Designing a minibinder against a RusA family endodeoxyribonuclease

A surface that mixes opposite charges with small nonpolar side chains poses an awkward chemical problem: charged groups need partners when they lose their water, and alanines offer little area to bury. This site on a RusA family crossover junction endodeoxyribonuclease is such a surface, formed mainly by a helix bearing arginines, alanines and glutamates, and by a neighbouring strand.

Target sequence: MTARIEFSVRLVAGKQRHRLDRRHARMYTPDETLRAERAIAAACREAMAEAGIQPLPFGPHEPVILTVDAYRPLPESRPKSVRSEPDTYKPDADNEAKLVMDALNGLVWADDAQVVDLHVVKHPRVRGQAERMDISIAPGWSGRKDETEEM

Starting binder, 93 residues: MSKEEIIRRFKNGLKAIFQMYKNGEIDEDDADTLLSDHMERFFEKRGLTEEEVAEAFTEMALKELGDSKEAVRIMMRQLEEFLEWWRRKMARR

Structure prediction before any mutation:
């Protein structure tokens, strides 16, 4: 059975790419990345349990669509007349996707290669908006026979 | 959705959170976050009453964590703190 899983986590984070760059970045913390992965996995397991979905709902080579929608508040430093702005700040969208995929690998699917459609949106930062990622997992295209010859 | 199914889904989510906490997969703070989000959703979107939430929560905490008096005490404190917060939220209507 193919399953649709939807949940949210109260964080926005991205995978740290270069652990050896700790000295140059000075801000990199591997423990924060691991904690974010655990929080995402825990939220997903709760959502699956609530819906009666067992681990590894997508079997080998079953295609998966992963959607990540990231929301953050506008920084307090912005003038009060500014209500929103594009989120052109770190973490990068690809790093956000990698963090989520690492958290869900072995829980939702067995192999990241099964994610055939990856959609990540860094939404505008909005004053007073709660920080979160909304995560949606759905069955991808299954390769069903096209009925076009019946026209 | 029937009230019985809503309560069953609520309990399923609680069970998962308590098991993750019992197994050390999440800590007390992570559990608090998950429980708070879970309870808020079922109050707002599914219309459970405070009594229904408290009854289901207490039942599942005893069932899943009852071999540890400390774990039950911690979870029951989190329930009480959430319900106090929820009452203040409702009072501002």
């Amino acid at each position: 059975m193919t399953a649709r899983i939807e949940f949210s986590v109260r964080l926005v984070a991205g995978k740290q790419r270069h652990r050896l760059d700790r000295r140059h970045a000075r801000m990199y913390t591997p423990d924060e990345t691991l904690r974010a992965e655990r929080a995402i996995a825990a939220a997903c397991r709760e959502a699956m349990a609530e819906a009666g979905i067992q681990p590894l709902p997508f079997g080998p080579h079953e295609p998966v669509i992963l959607t990540v929608d990231a929301y953050r508040p506008l920084p307090e430093s912005r003038p009060k007349s500014v209500r929103s702005e594009p989120d052109t700040y770190k973490p990068d969208a690809d790093n956000e996707a990698k963090l989520v995929m690492d958290a869900l690998n072995g829980l939702v699917w067995a192999d990241d290669a099964q994610v055939v459609d990856l959609h990540v949106v860094k939404h505008p930062r909005v004053r007073g908006q709660a920080e979160r990622m909304d995560i949606s997992i759905a069955p991808g295209w299954s390769g069903r026979k096209d009925e076009t010859e019946e026209m | 959705m029937s009230k019985e199914e809503i309560i069953r889904r609520f309990k399923n989510g609680l069970k998962a959170i308590f098991q993750m906490y019992k197994n050390g997969e999440i800590d007390e703070d992570d559990a608090d976050t998950l429980l708070s989000d879970h309870m808020e959703r079922f109050f707002e979107k599914r219309g459970l009453t405070e009594e229904e939430v408290a009854e289901a929560f207490t039942e599942m905490a005893l069932k899943e964590l009852g071999d540890s008096k400390e774990a039950v005490r911690i979870m029951m404190r989190q329930l009480e703190e959430f319900l106090e917060w929820w009452r203040r939220k409702m009072a501002r209507r």

All structures and binding changes here are computed rather than measured, and reflect how a structure prediction model rates each variant's interface. Each variant is made from the best design so far, called the parent sequence.

Variant 1 is R9P/M20V, both in the binder's first helix. Arg9 only grazes target Glu50 and Ala51, while Met20 rests against target Ala42 and Arg45. Predicted binding is sharply reduced, and the model cannot place the binder reliably. Proline may disturb the helix and valine may fit poorly, but their effects cannot be separated.

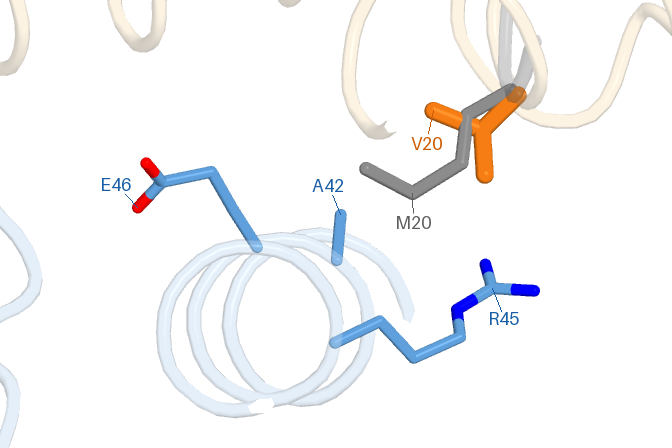
M20V on the parent's pose beside target Ala42, Arg45 and Glu46, with the old side chain gray, the new one orange and target residues blue. Dashes in these pictures mark polar contacts in a single prediction; the description keeps to bonds found in a majority of the models.

Variant 2, R9I/L34I, changes the same peripheral arginine along with Leu34, which lies in the second helix against target Ala42 and Ala43. It scores far below the parent sequence, with no dependable docking. Isoleucine branches nearer the backbone than leucine and may sit badly on this shallow alanine patch.

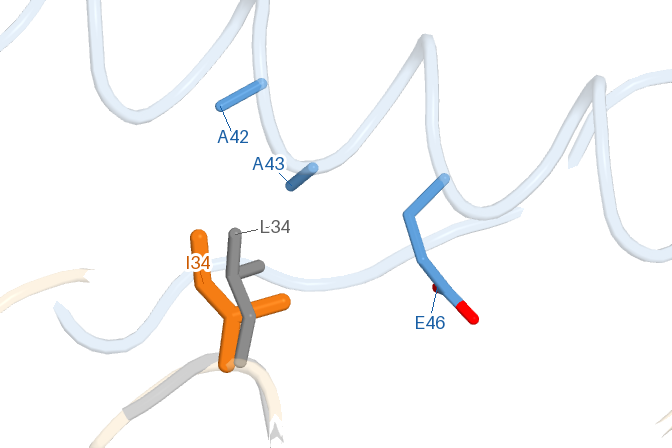
L34I overlaid on the parent's pose, with target Ala42, Ala43 and Glu46.

Variant 3, E25Y/D30G, replaces two binder acids: Glu25, in a loop, pairs with target Arg45, and Asp30, in the second helix, with target Arg35. Predicted binding is greatly reduced. No clear pose emerges, plausibly because neither replacement can form a salt bridge and glycine also loosens helices.

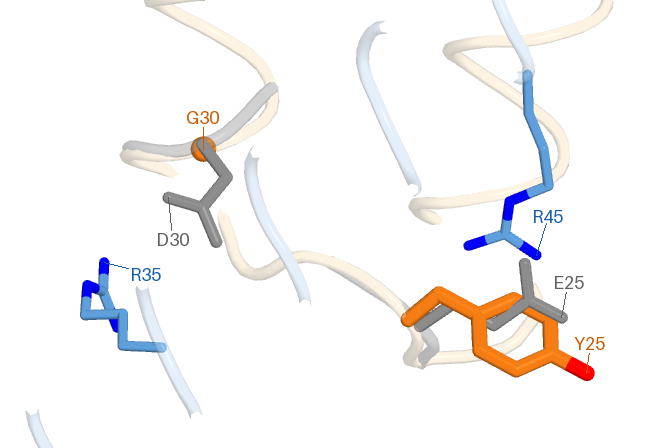
E25Y/D30G on the parent's pose, near target Arg35 and Arg45.

In variant 4, L34F/R41H, the leucine on the alanine patch changes together with binder Arg41, which forms salt bridges to target Glu46 and Glu50. The result falls far below the parent sequence, and placement is uncertain. Histidine, shorter and mostly neutral, probably cannot serve both glutamates, and phenylalanine may crowd the patch.

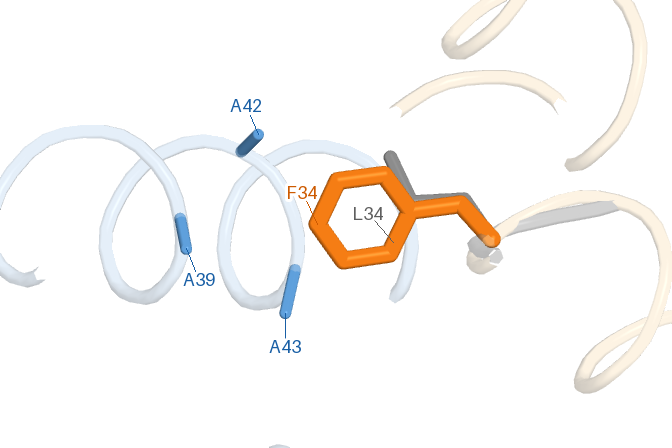
L34F on the parent's pose, facing target Ala39, Ala42 and Ala43.

Variant 5, G13Y/L34F, combines that phenylalanine with a substitution at binder Gly13, which lightly touches target Glu46 and Glu50. Predicted binding is strongly reduced, leaving no trustworthy pose. Either ring could hold the binder's helices away from the target.

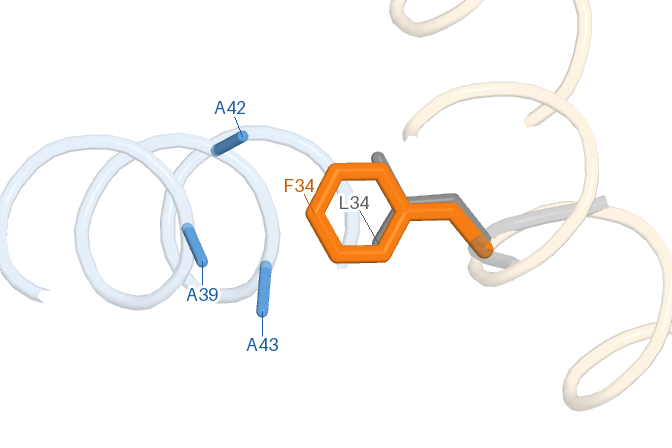
This variant's L34F on the parent's pose, with target Ala39, Ala42 and Ala43.

Variant 6, M20F/L34V, alters both binder side chains that cover target Ala42. It scores far below the parent sequence and lacks a settled placement. Phenylalanine may be too rigid to replace methionine, or valine too short to replace leucine.

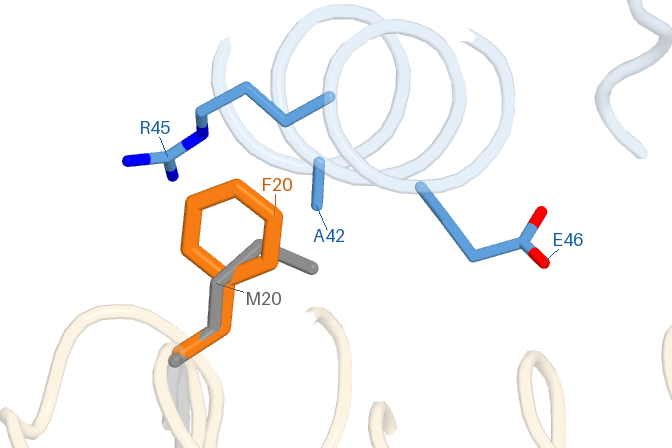
M20F superposed on the parent's pose, beside target Ala42, Arg45 and Glu46.

Variant 7, E25D/D30K, returns to the acids paired with target Arg45 and Arg35. A large reduction in predicted binding follows, without a reliable pose. Aspartate keeps the charge but loses reach, and lysine would probably repel Arg35.

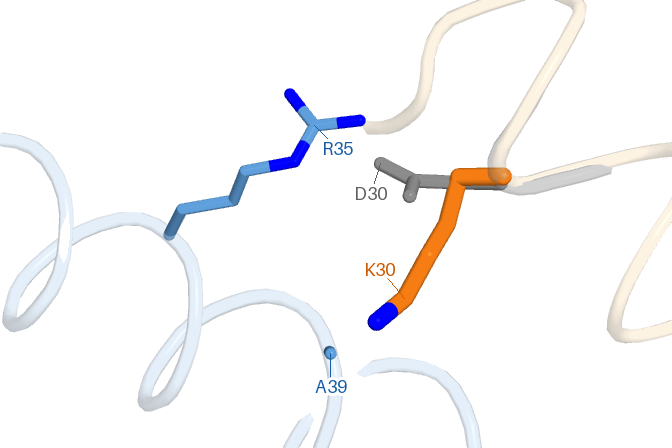
D30K on the parent's pose, near target Arg35 and Ala39.

Variant 8 is M20S/F42Y. Binder Met20 lies against target Ala42 and Arg45, and Phe42, in the second helix, against target Glu50. Predicted binding is greatly improved, and this becomes the parent sequence. Ser20 hydrogen bonds to Arg45, while Tyr42 keeps the ring contact and adds a hydrogen bond to Glu50. The pose also shifts: binder Asn12 meets target Ala49, binder Ile26 covers target Ala42, and binder His38 gains a hydrogen bond to Glu50. Hydroxyls plausibly suit these charged partners, and the smaller serine may let the binder resettle, but neither substitution can be credited alone.

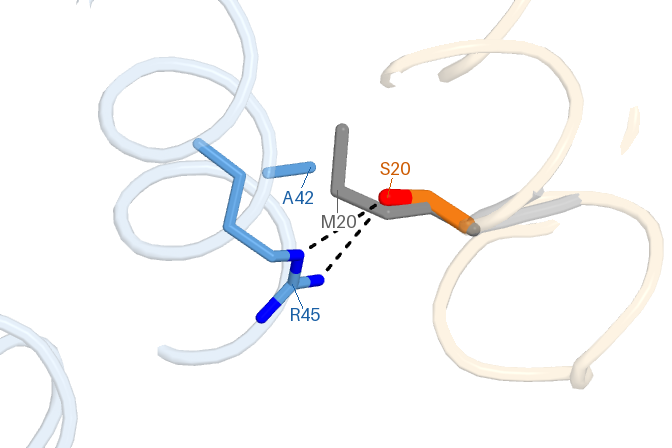
M20S with target Ala42 and Arg45, the old binder laid onto the new pose.

Variant 9, D27Y/L34Y, replaces the binder's loop residue Asp27, now just brushing target Arg35, and Leu34, now resting on target Ala43. It scores far below the new parent sequence and cannot be docked with confidence. An aromatic ring may again be too bulky for the alanine patch.

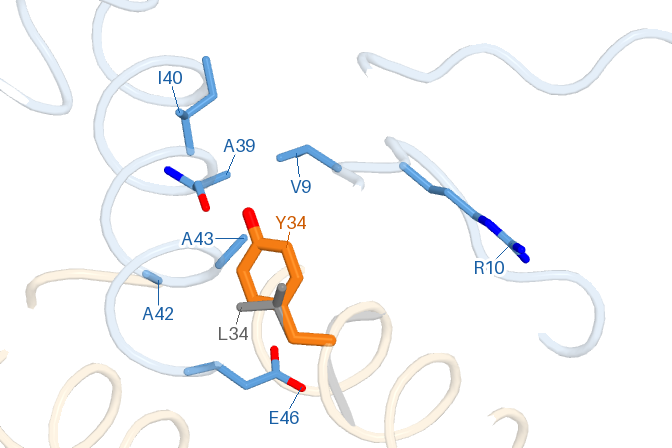
L34Y on the parent's pose, among target residues including Val9, Arg10, Ala39, Ala42 and Ala43.

Variant 10 is R9S/D29N. Binder Arg9 still skims target Glu50 and Ala51, and Asp29, in the second helix, forms a salt bridge with target Arg19. Predicted binding is reduced. Ser9 hydrogen bonds to the Glu50 backbone, but Asn29 makes only a faint contact with target Arg35. The lost charge pair probably outweighs the new bond.

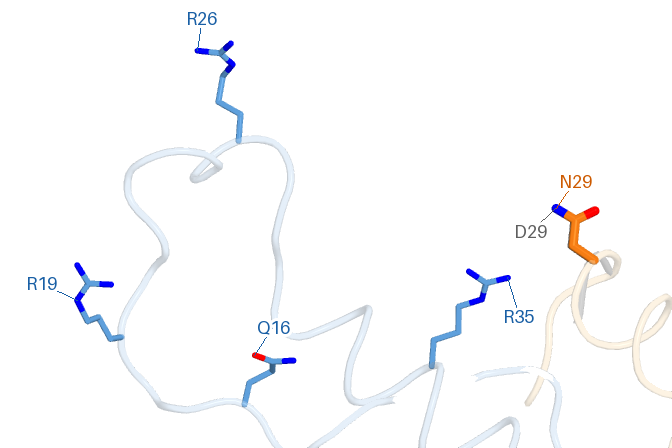
D29N with target Gln16, Arg19, Arg26 and Arg35.

Variant 11, D27Y/T33S, changes the loop aspartate near target Arg35 and binder Thr33, which sits against target Arg10 and Val12. It scores below the parent sequence. Tyr27 leans on Arg35 and binder Glu40 gains a salt bridge to Arg10, but Ser33 scarcely reaches Arg10. Losing threonine's methyl group, or the loop's negative charge, may cost more than these contacts return.

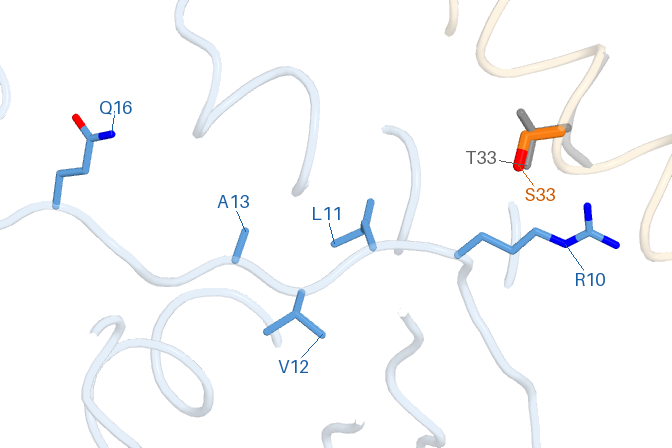
T33S beside target Arg10, Leu11, Val12, Ala13 and Gln16.

In variant 12, E40D/R41H, the residues replaced are binder Glu40, which has no steady partner in this parent, and Arg41, which bridges target Glu46 and Glu50. Predicted binding is heavily reduced and the pose is unresolved. Both variants carrying R41H fare alike, which suggests that the arginine matters, although it never changes alone.

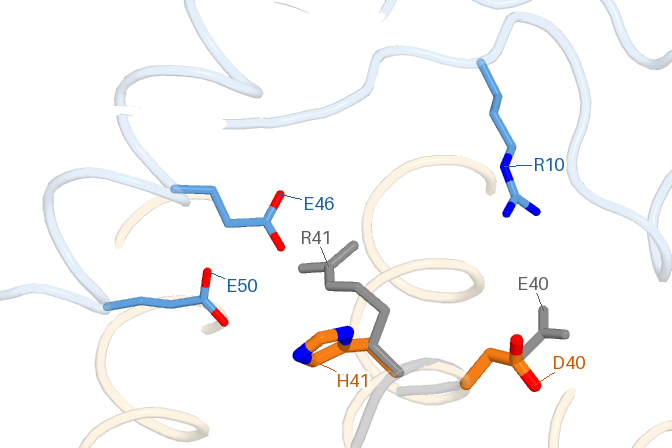
E40D/R41H on the parent's pose, with target Arg10, Glu46 and Glu50.

Variant 13 is D30W/L79V. Binder Asp30 lies against target Arg35 in a salt bridge, while Leu79, in the fourth helix, has no lasting target contact. Predicted binding is improved, and both substitutions join the parent sequence. Trp30 contacts target Val9, Arg10, Leu11, Arg35 and Ala39, and binder Glu40 regains its bridge to Arg10. Since Val79 also lacks steady contact, the likelier cause is the broad indole ring spanning the target's strand and helix, though an effect of valine on the fold remains possible.

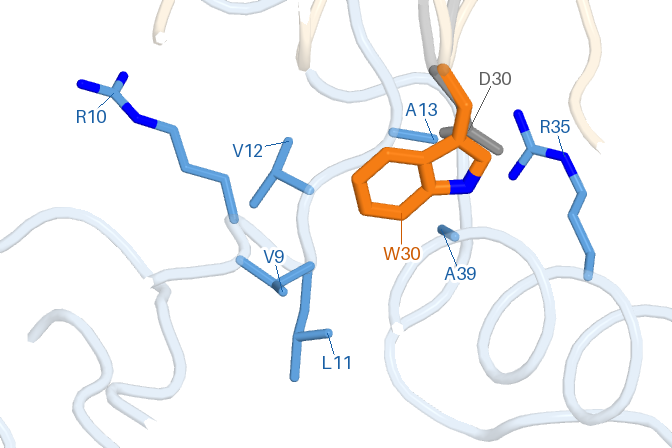
D30W among target residues including Val9, Arg10, Leu11, Arg35 and Ala39.

Variant 14, A16L/W30E, replaces that tryptophan and Ala16, a first-helix residue in glancing contact with target Arg45, Glu46 and Ala49. It scores far below the parent sequence, with no credible pose. Glutamate presumably forfeits the ring's packing, but earlier parents dock with an acid here, so crowding by Leu16 may contribute.

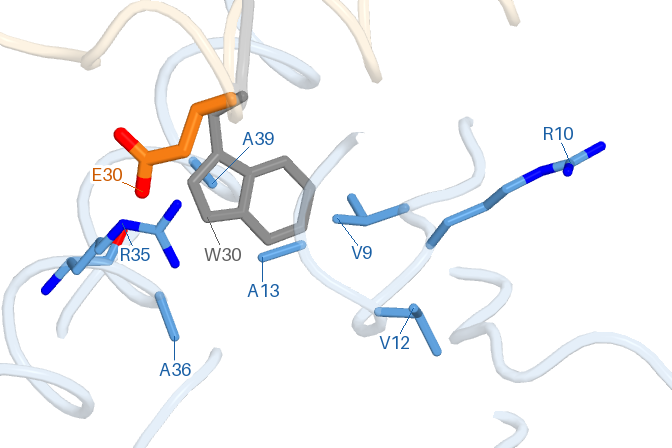
W30E on the parent's pose, near target residues including Val9, Arg10, Arg35 and Ala39.

Variant 15, R9N/D32T, changes two marginal binder contacts, Arg9 near target Glu50 and Ala51, and Asp32 near target Lys15. Predicted binding is essentially unchanged, and the parent sequence stays. Asn9 grazes Glu50, and Thr32 has no steady partner. Binder Glu40 loses its bridge to target Arg10 and binder Tyr42 its hydrogen bond to Glu50, suggesting that neither bond is indispensable.

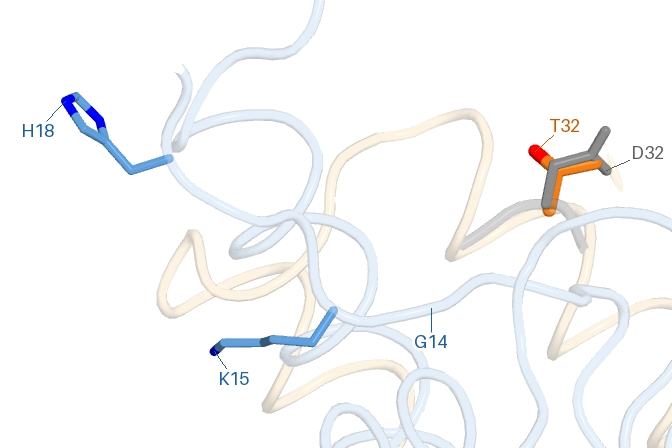
D32T beside target Gly14, Lys15 and His18.

Variant 16, A16Y/I17H, alters the alanine bordering the target helix and its neighbour Ile17, which presses on target Glu46. Predicted binding is much reduced, and no firm placement results. Tyrosine may not fit the gap, and polar histidine may not reproduce isoleucine's packing.

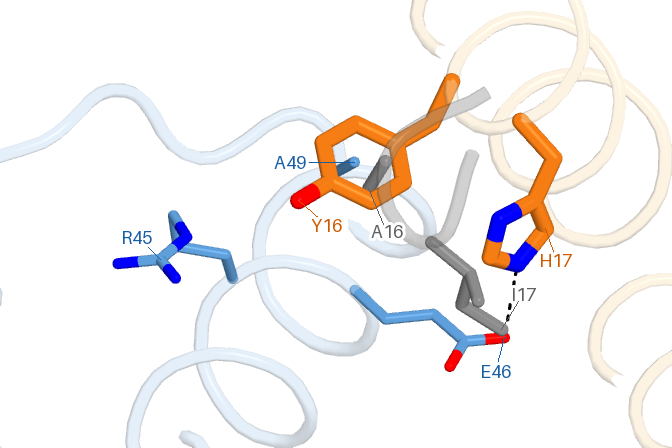
A16Y/I17H facing target Arg45, Glu46 and Ala49.

Variant 17, A16N/T33L, changes the same alanine and binder Thr33, now in light contact with target Arg10, Val12 and Lys15. It scores far below the parent sequence, without a reliable pose. Such faint contacts do not explain the loss, though both positions may lack room for larger side chains.

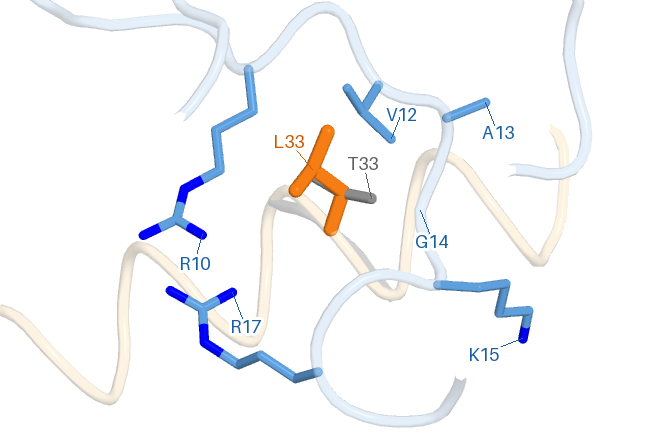
T33L on the parent's pose, near target residues including Arg10, Val12 and Lys15.

The best design overall is variant 13, carrying M20S/D30W/F42Y/L79V. It scores far above the starting binder, and its interface is confidently predicted.

Final sequence: MSKEEIIRRFKNGLKAIFQSYKNGEIDEDWADTLLSDHMERYFEKRGLTEEEVAEAFTEMALKELGDSKEAVRIMMRQVEEFLEWWRRKMARR

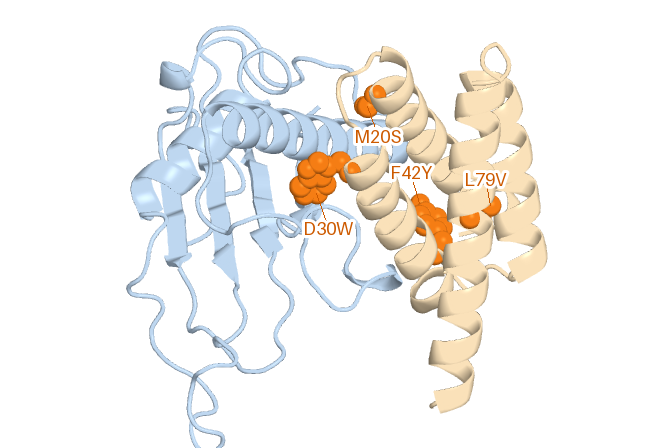
The final complex, with the target pale blue, the binder pale orange and side chains that differ from the start as orange spheres.

For this target, the predictions favor a binder whose second helix combines fitted packing with complementary charge. That means a broad aromatic at position 30 between the target's strand and helix, leucine at 34 over target Ala42 and Ala43, and a long positive side chain at 41 for target Glu46 and Glu50. Binder Asp37 pairs with target Arg10 and binder His38 hydrogen bonds to Glu46, though neither is varied. Serine at 20 and tyrosine at 42 are favored as a pair, alongside the retained Ile17 and the acids at 25, 27 and 29 near the target's arginines.

Because substitutions always come in pairs, the cautions are inferences. The predictions argue against aromatic or beta-branched residues at binder position 34, histidine at 41, glycine or lysine at 30, added bulk at 13 or 16, replacing Thr33 with serine or leucine, and proline in the first helix.